Interviewer: How does a binder cover greasy side chains without stranding the polar and charged groups among them? That is the problem at this site on the sunflower (Helianthus annuus) Bet v I/Major latex protein.

The target: MEVSMEVEVASSLSSEKLFKLYNNYDTIAPKVDPQSFKSITLIQGDGGVGSIISTVYGDGSTSKHTVDAIDTSNHLISYTYFEGDVFKGIIEKITHHIKFTPSPNGGAIYKRTVIFKCIGDAKLSDEAMNISKETIKNIFKGMESYAIAHPEDF

The starting 67-residue minibinder: MTKMSRQKAEIIKKMVALFKKEGFSKKEIKGWEKEMKGLSYYSLEQYAFFLAAIVEEQKKKNARAAQ

Modelled complex:
């Protein structure tokens, strides 16, 4: 059973800068919130498409994801979490599509599409999912603020 | 207190309010609240998806009980 949700956030940063920011997510996210991460490790591949990355969070929980796509022409990044301690045997995998699109009046739009595959026929509450959209927006705003504070790198 | 810690606390508060609305027991709510507080914010993002499944199951039970 697949369920999807979508989040959009407007940014003053260009799509090129936002793509660079998110293409370096594994380096930058621990700088934004050092207490959230113990390690992010490349366990298969060269870091490009087809790579597998293992994350140990600050609380000790773990996840693993594949890099599905890196499209420098369209500023699109896709990745799939296929393993996670917090999936609790209910969620089989979570696929993320991130796209940055230039805005007509400057800046860009961050669009995150999340596709869930649940084990069996389990479904997800819309109210709880709307609360989860806030976490996605908040994490993006932290990444955005990092880029704004480090103009020499972006 | 960091901005991310304040944002996490607000997310947990909203989830707890939803659990109360759906009629979970005080013991269940305390257990999930403790677990959410113990997770990093990035891990909580993923845990919220599991909790969304838990809430949906409770809503189905409530609908059956009302029939």
């Amino acid at each position: 059973m697949e369920v999807s949700m979508e989040v959009e956030v407007a940014s003053s940063l260009s799509s090129e800068k936002l793509f660079k920011l998110y293409n370096n997510y594994d380096t930058i996210a621990p700088k934004v919130d050092p207490q959230s991460f113990k390690s992010i490790t490349l366990i298969q591949g060269d870091g490009g498409v087809g790579s597998i990355i293992s994350t140990v969070y600050g609380d000790g929980s773990t996840s693993k994801h594949t890099v599905d796509a890196i499209d420098t022409s369209n500023h699109l990044i896709s990745y799939t979490y296929f393993e996670g301690d917090v999936f609790k045997g209910i969620i089989e995998k979570i696929t993320h599509h991130i796209k940055f699109t230039p805005s007509p009046n400057g800046g860009a739009i961050y669009k995150r599409t999340v596709i869930f595959k649940c084990i069996g026929d389990a479904k997800l509450s819309d109210e709880a999912m709307n609360i989860s959209k806030e976490t996605i927006k908040n994490i993006f705003k932290g990444m955005e603020s990092y880029a704004i504070a480090h103009p020499e790198d972006f | 207190m960091t901005k991310m810690s304040r944002q996490k606390a607000e997310i947990i508060k909203k989830m707890v309010a939803l659990f109360k609305k759906e009629g979970f027991s005080k013991k269940e709510i305390k257990g999930w609240e403790k677990e959410m507080k113990g997770l990093s914010y990035y891990s909580l993002e993923q845990y919220a998806f599991f909790l969304a499944a838990i809430v949906e199951e409770q809503k189905k039970k409530n609908a059956r009980a009302a029939q």

Designer: Every structure and outcome here reflects a computed view of the interface, and none is a laboratory measurement.

Interviewer: What does S43→E do, in the binder's third helix?

Designer: Predicted affinity is about the same, so serine stays. Glutamate keeps the contact with target Y57 and the hydrogen bond to target S61, but brings its negative charge near target D59.

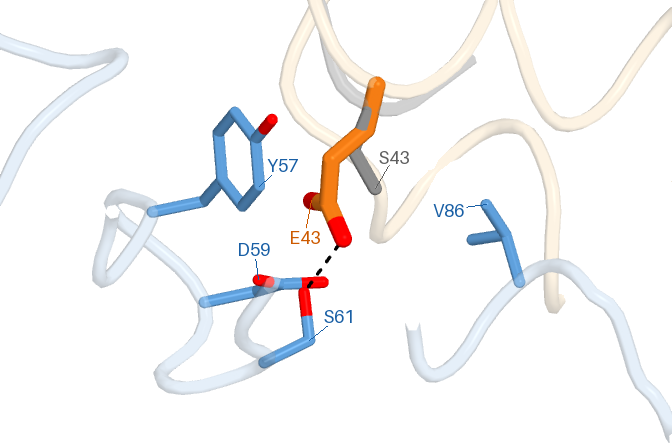
S43→E beside target Y57, D59 and S61, with the old side chain gray, the new one orange and target residues blue. The close-ups each come from a single predicted structure, whose polar contacts are dashed; some don't hold up in repeat predictions, and the text doesn't count them.

Interviewer: And A53→M, further along that helix?

Designer: The mutant is level by the score and is set aside. Methionine reaches target I90, I91, C118, A122 and L124, a patch alanine only grazes, yet the added contact earns nothing.

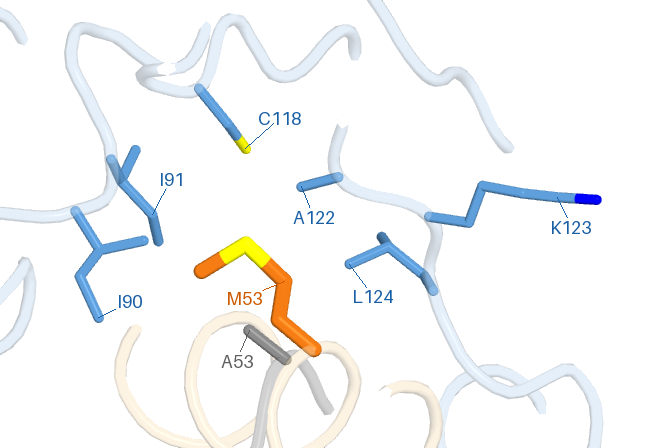
A53→M with target I90, I91, C118, A122 and L124.

Interviewer: What about L39→F, in the loop before that helix?

Designer: It is predicted to bind about as well, and leucine remains. The ring still meets target V86 and trades target D59 for S61.

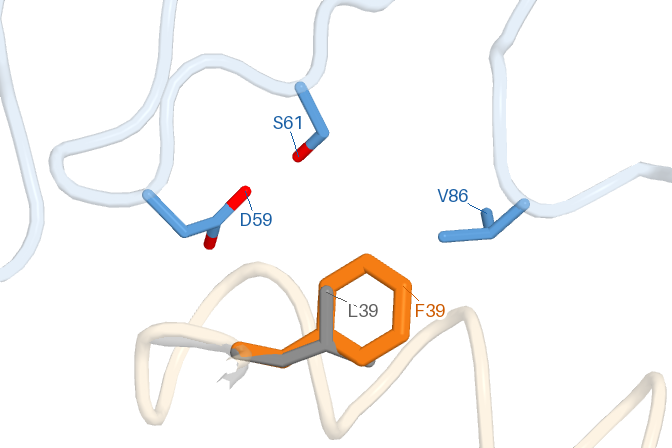
L39→F near target D59, S61 and V86.

Interviewer: Suppose the third helix takes Y41→T and V55→Y together?

Designer: Predicted affinity is far lower, so both are dropped. Threonine gives up tyrosine's close fit against target T135 and I139 and its hydrogen bond to target N138. Binder Y55 gains a hydrogen bond to target E127, but the backbone bond between binder A52 and target S125 disappears. Either edit could be responsible.

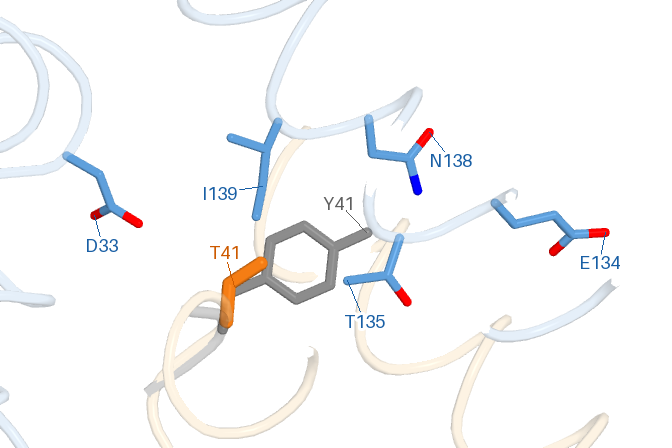
Y41→T with target T135, N138 and I139.

Interviewer: How does A48→L fare, midway along the third helix?

Designer: It is predicted to bind far better and becomes the best design so far. Alanine hardly reaches target S132, whereas leucine rests against it. Leucine probably fills a gap, outweighing the lost hydrogen bond from binder Q7 to target N138.

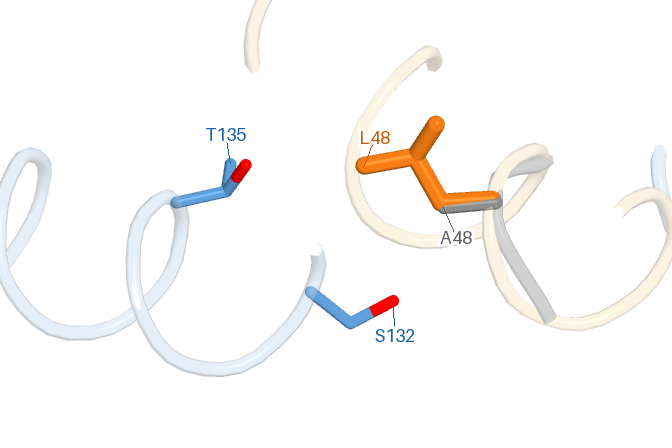
A48→L beside target S132 and T135.

Interviewer: On that background, what about L18→P in the first helix with F49→L in the third?

Designer: This mutant is far less likely to bind, by the model, and neither edit is kept. Proline may distort the first helix, where binder K21 loses its salt bridge to target E127. Binder L49 retains target M5, I94 and F116 but loses M129 and S132. The two effects cannot be separated.

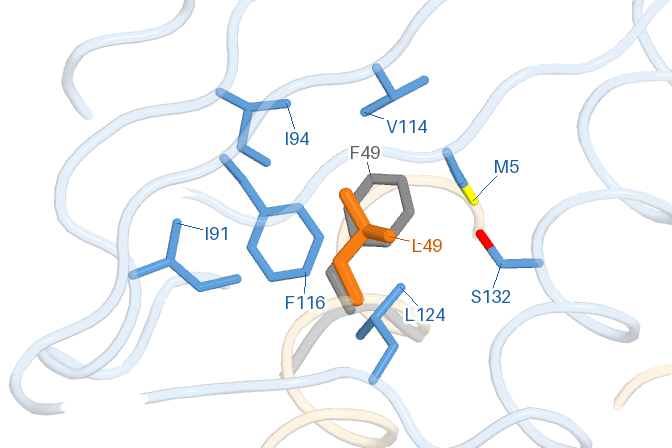
F49→L among target M5, I94, F116 and S132.

Interviewer: And F49→G alone?

Designer: Predicted affinity is higher, making this the best design so far. Glycine gives up the ring's contacts with target M5, I94, F116, M129 and S132, while binder L48 gains target I131. Perhaps removing bulk lets the helix settle, but the contacts do not clearly explain the gain.

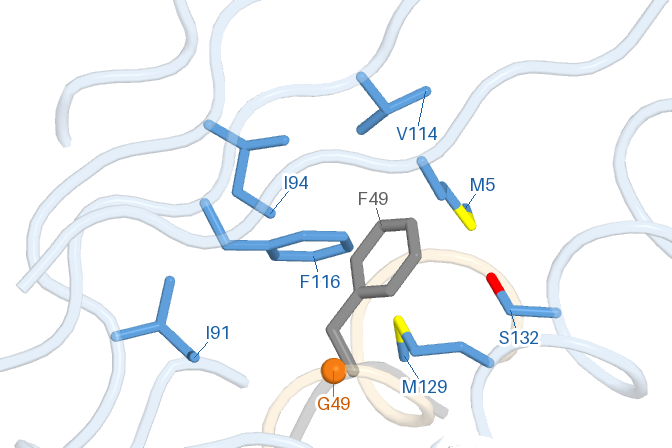
F49→G among target M5, I94, F116, M129 and S132.

Interviewer: What does S5→Q do, early in the first helix?

Designer: By the score it makes no real difference, and it is not adopted. Serine has no lasting contact with the target, and glutamine only brushes target Q35.

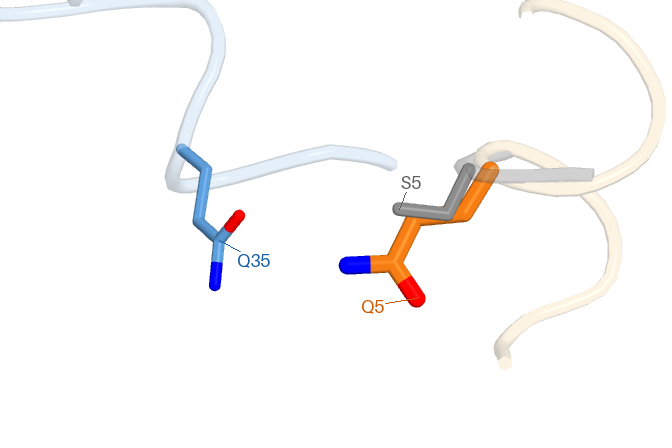
S5→Q near target Q35.

Interviewer: What if S5→Q comes with F50→P, in the third helix?

Designer: The pair is superior by the score, and both join the best design so far. Binder Q5 now hydrogen-bonds to target Q35. Phenylalanine lay against target K88 and I90; proline meets target F87, I90 and I91, and binder I54 also reaches I90. Proline usually strains a helix, but its compact ring may suit this hydrophobic patch. Since S5→Q alone is neutral, the gain seems to need proline, though the glutamine may help.

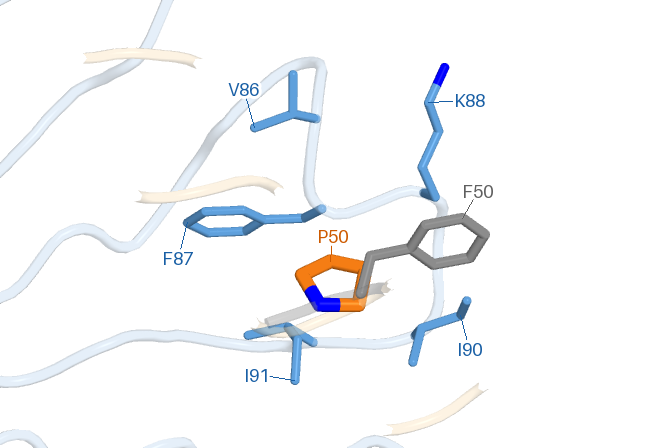
F50→P with target F87, K88, I90 and I91.

Interviewer: How about Y42→H, near the start of the third helix?

Designer: Predicted affinity holds steady, and tyrosine stays. Histidine keeps target S36, F37, Y57 and I139, loses A29 and D33, and hydrogen-bonds to Y25 and S36. Those polar bonds may offset the smaller ring.

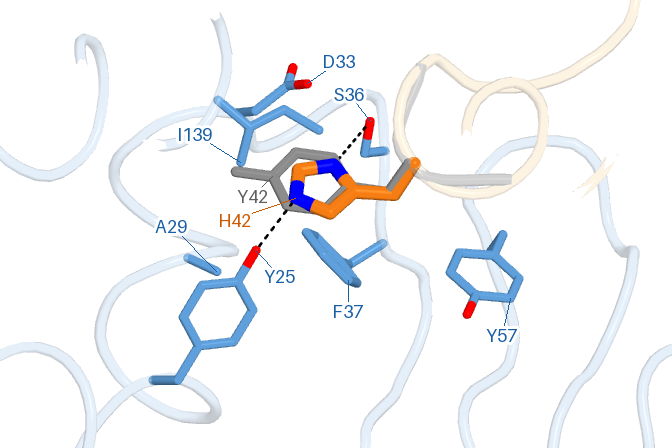
Y42→H among target Y25, S36, F37, Y57 and I139.

Interviewer: And S40→F, in the loop?

Designer: It is predicted to bind worse, so serine is retained. Phenylalanine adds contact with target Q35 and G58 and preserves the backbone bond to target D59, but cannot supply serine's side-chain hydrogen bond. That carboxylate probably prefers a hydroxyl here, even though binder S43 picks up a bond to it.

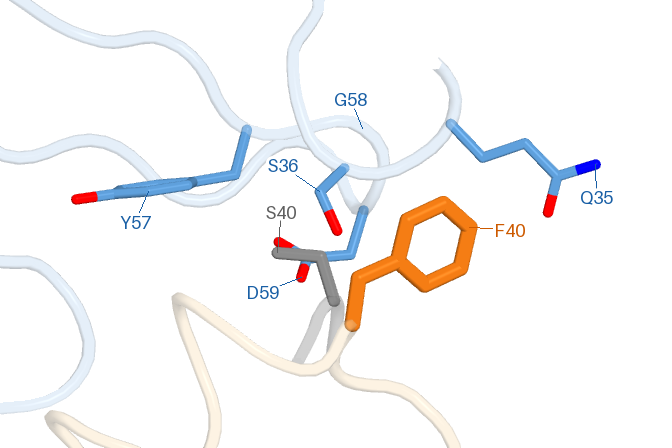
S40→F beside target Q35, S36, G58 and D59.

Interviewer: What happens with L39→N in the loop and L48→Y in the third helix?

Designer: The mutant is far inferior by the score, and both leucines stay. Asparagine largely withdraws from target D59 and V86, while tyrosine keeps target I131 and S132 and adds T135. Hydrogen bonds from binder S40 to target D59 and binder S43 to target S61 vanish. The loop may be displaced, by either edit or both.

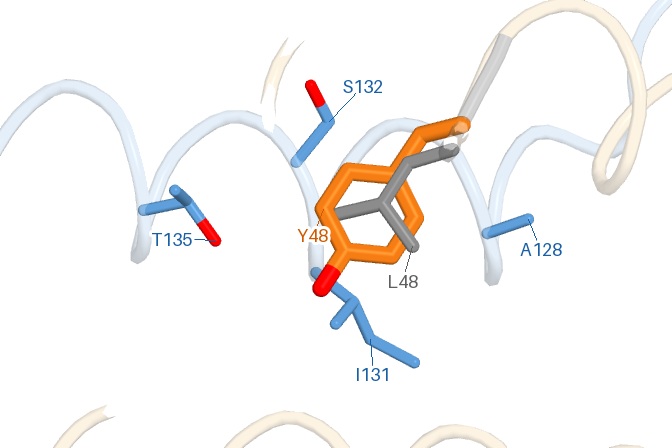
L48→Y with target I131, S132 and T135.

Interviewer: What about K14→R, in the first helix?

Designer: It is about equally likely to bind, by the model, so lysine remains. Arginine still touches target I131 but loses the salt bridge to target E134, suggesting that this bridge contributes little.

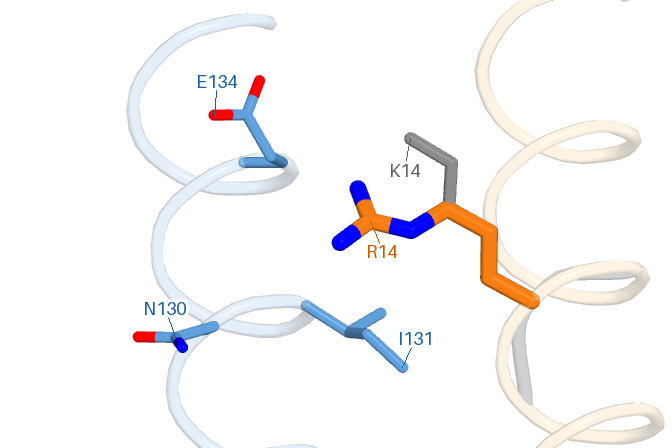
K14→R near target I131 and E134.

Interviewer: How do E45→F and G49→V fare together in the third helix?

Designer: Predicted affinity is lower, and neither is carried forward. Phenylalanine keeps target T135 and I136, loses I139, and reaches M5, H96 and F116. Valine presses against target I91, F116 and L124, which glycine only skims. Meanwhile, binder E35 loses its salt bridge to target K88, and binder I54 leaves target I90. The combined bulk may shift the binder.

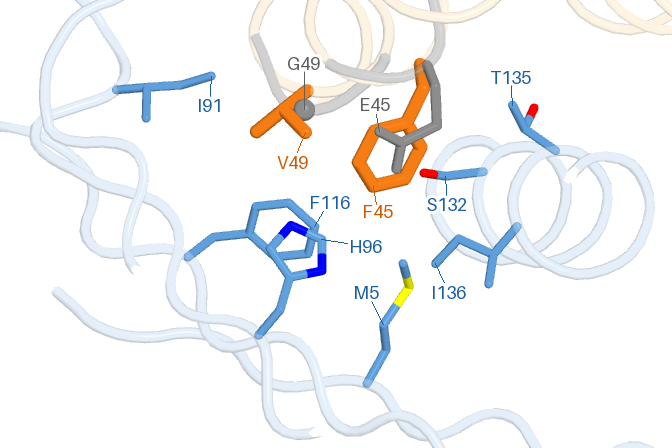
E45→F and G49→V with target M5, I91, H96, F116, T135 and I136.

Interviewer: And S43→W with A53→F, in the same helix?

Designer: That mutant is predicted to bind worse and is discarded. Tryptophan spreads over target S63, Y81, G84 and V86 but forfeits the hydrogen bond to S61, while phenylalanine meets target I90 and L124. Binder S40 also loses its side-chain bond to target D59, and binder P50 leaves target I90. Crowding is plausible, but neither edit can be singled out.

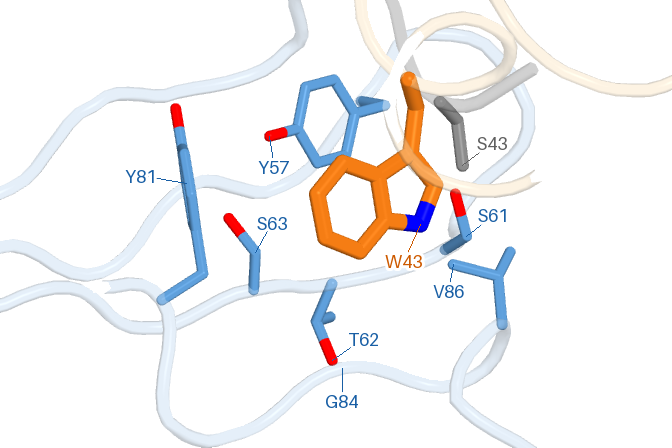
S43→W among target Y57, S61, S63, Y81 and V86.

Interviewer: What does G38→K do, at the end of the second helix?

Designer: Predicted affinity is essentially unchanged, so glycine stays. Both residues make only glancing contact with target D59, and the opposite charges form no salt bridge.

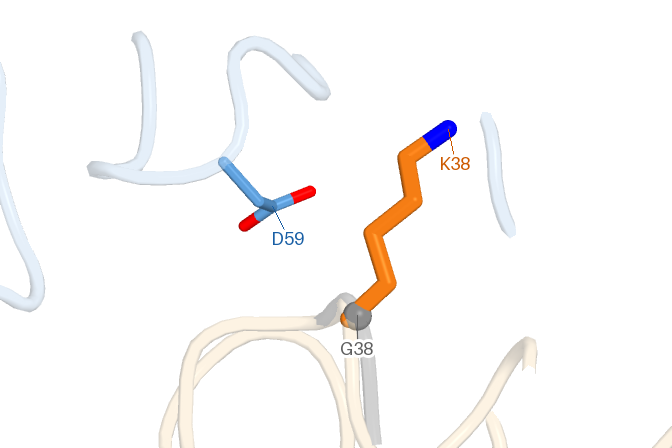
G38→K near target D59.

Interviewer: And G49→N, in the third helix?

Designer: It roughly ties by the score, and glycine is kept. Asparagine sits more firmly against target I91 and F116, so a modest side chain appears tolerable here without adding anything.

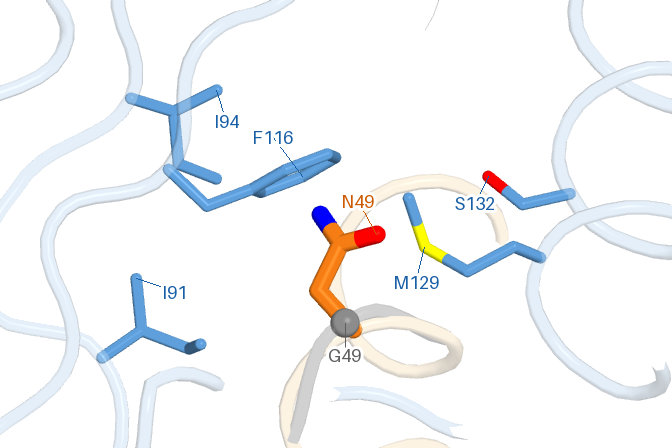
G49→N with target I91 and F116.

Interviewer: Which design ranks highest overall?

Designer: The one carrying S5→Q, A48→L, F49→G and F50→P. It is predicted to bind far better than the start, and its interface is modelled with confidence.

Its sequence: MTKMQRQKAEIIKKMVALFKKEGFSKKEIKGWEKEMKGLSYYSLEQYLGPLAAIVEEQKKKNARAAQ

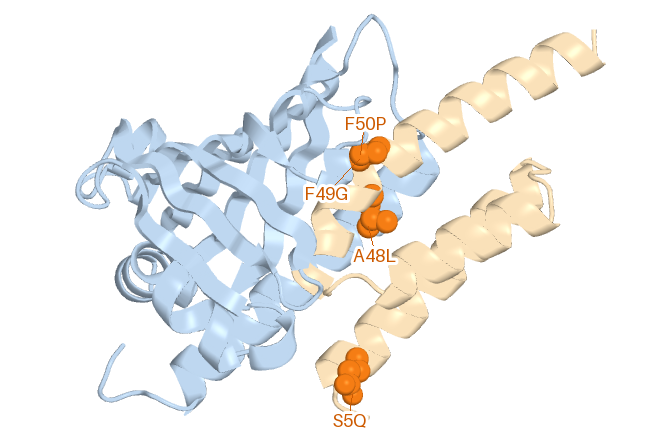
The whole final complex, with the target pale blue, the binder pale orange and side chains that differ from the start as orange spheres.

Interviewer: So what does this target want from a binder?

Designer: The predictions favor a third helix with leucine at 48 against target I131 and S132, little bulk at 49, and proline at 50 against target F87, I90 and I91. Binder Y41 meets target T135 and N138, while position 42 accepts tyrosine or histidine. In the first helix, hydrophobic I11, M15 and L18 cover the target helix around A128 and I131.

They also favor keeping the hydrogen bond from binder S40's hydroxyl to target D59, and probably those from binder S43 to target S61 and binder A52's backbone to target S125. They disfavor phenylalanine at 40 or 49 and, on the weaker evidence of paired edits, proline at 18, a small residue at 41, and new aromatic rings at 43, 45 or 48. Extra contact alone is a poor guide: the predictions favor side chains that fit the available space and leave the loop's hydrogen bonds intact.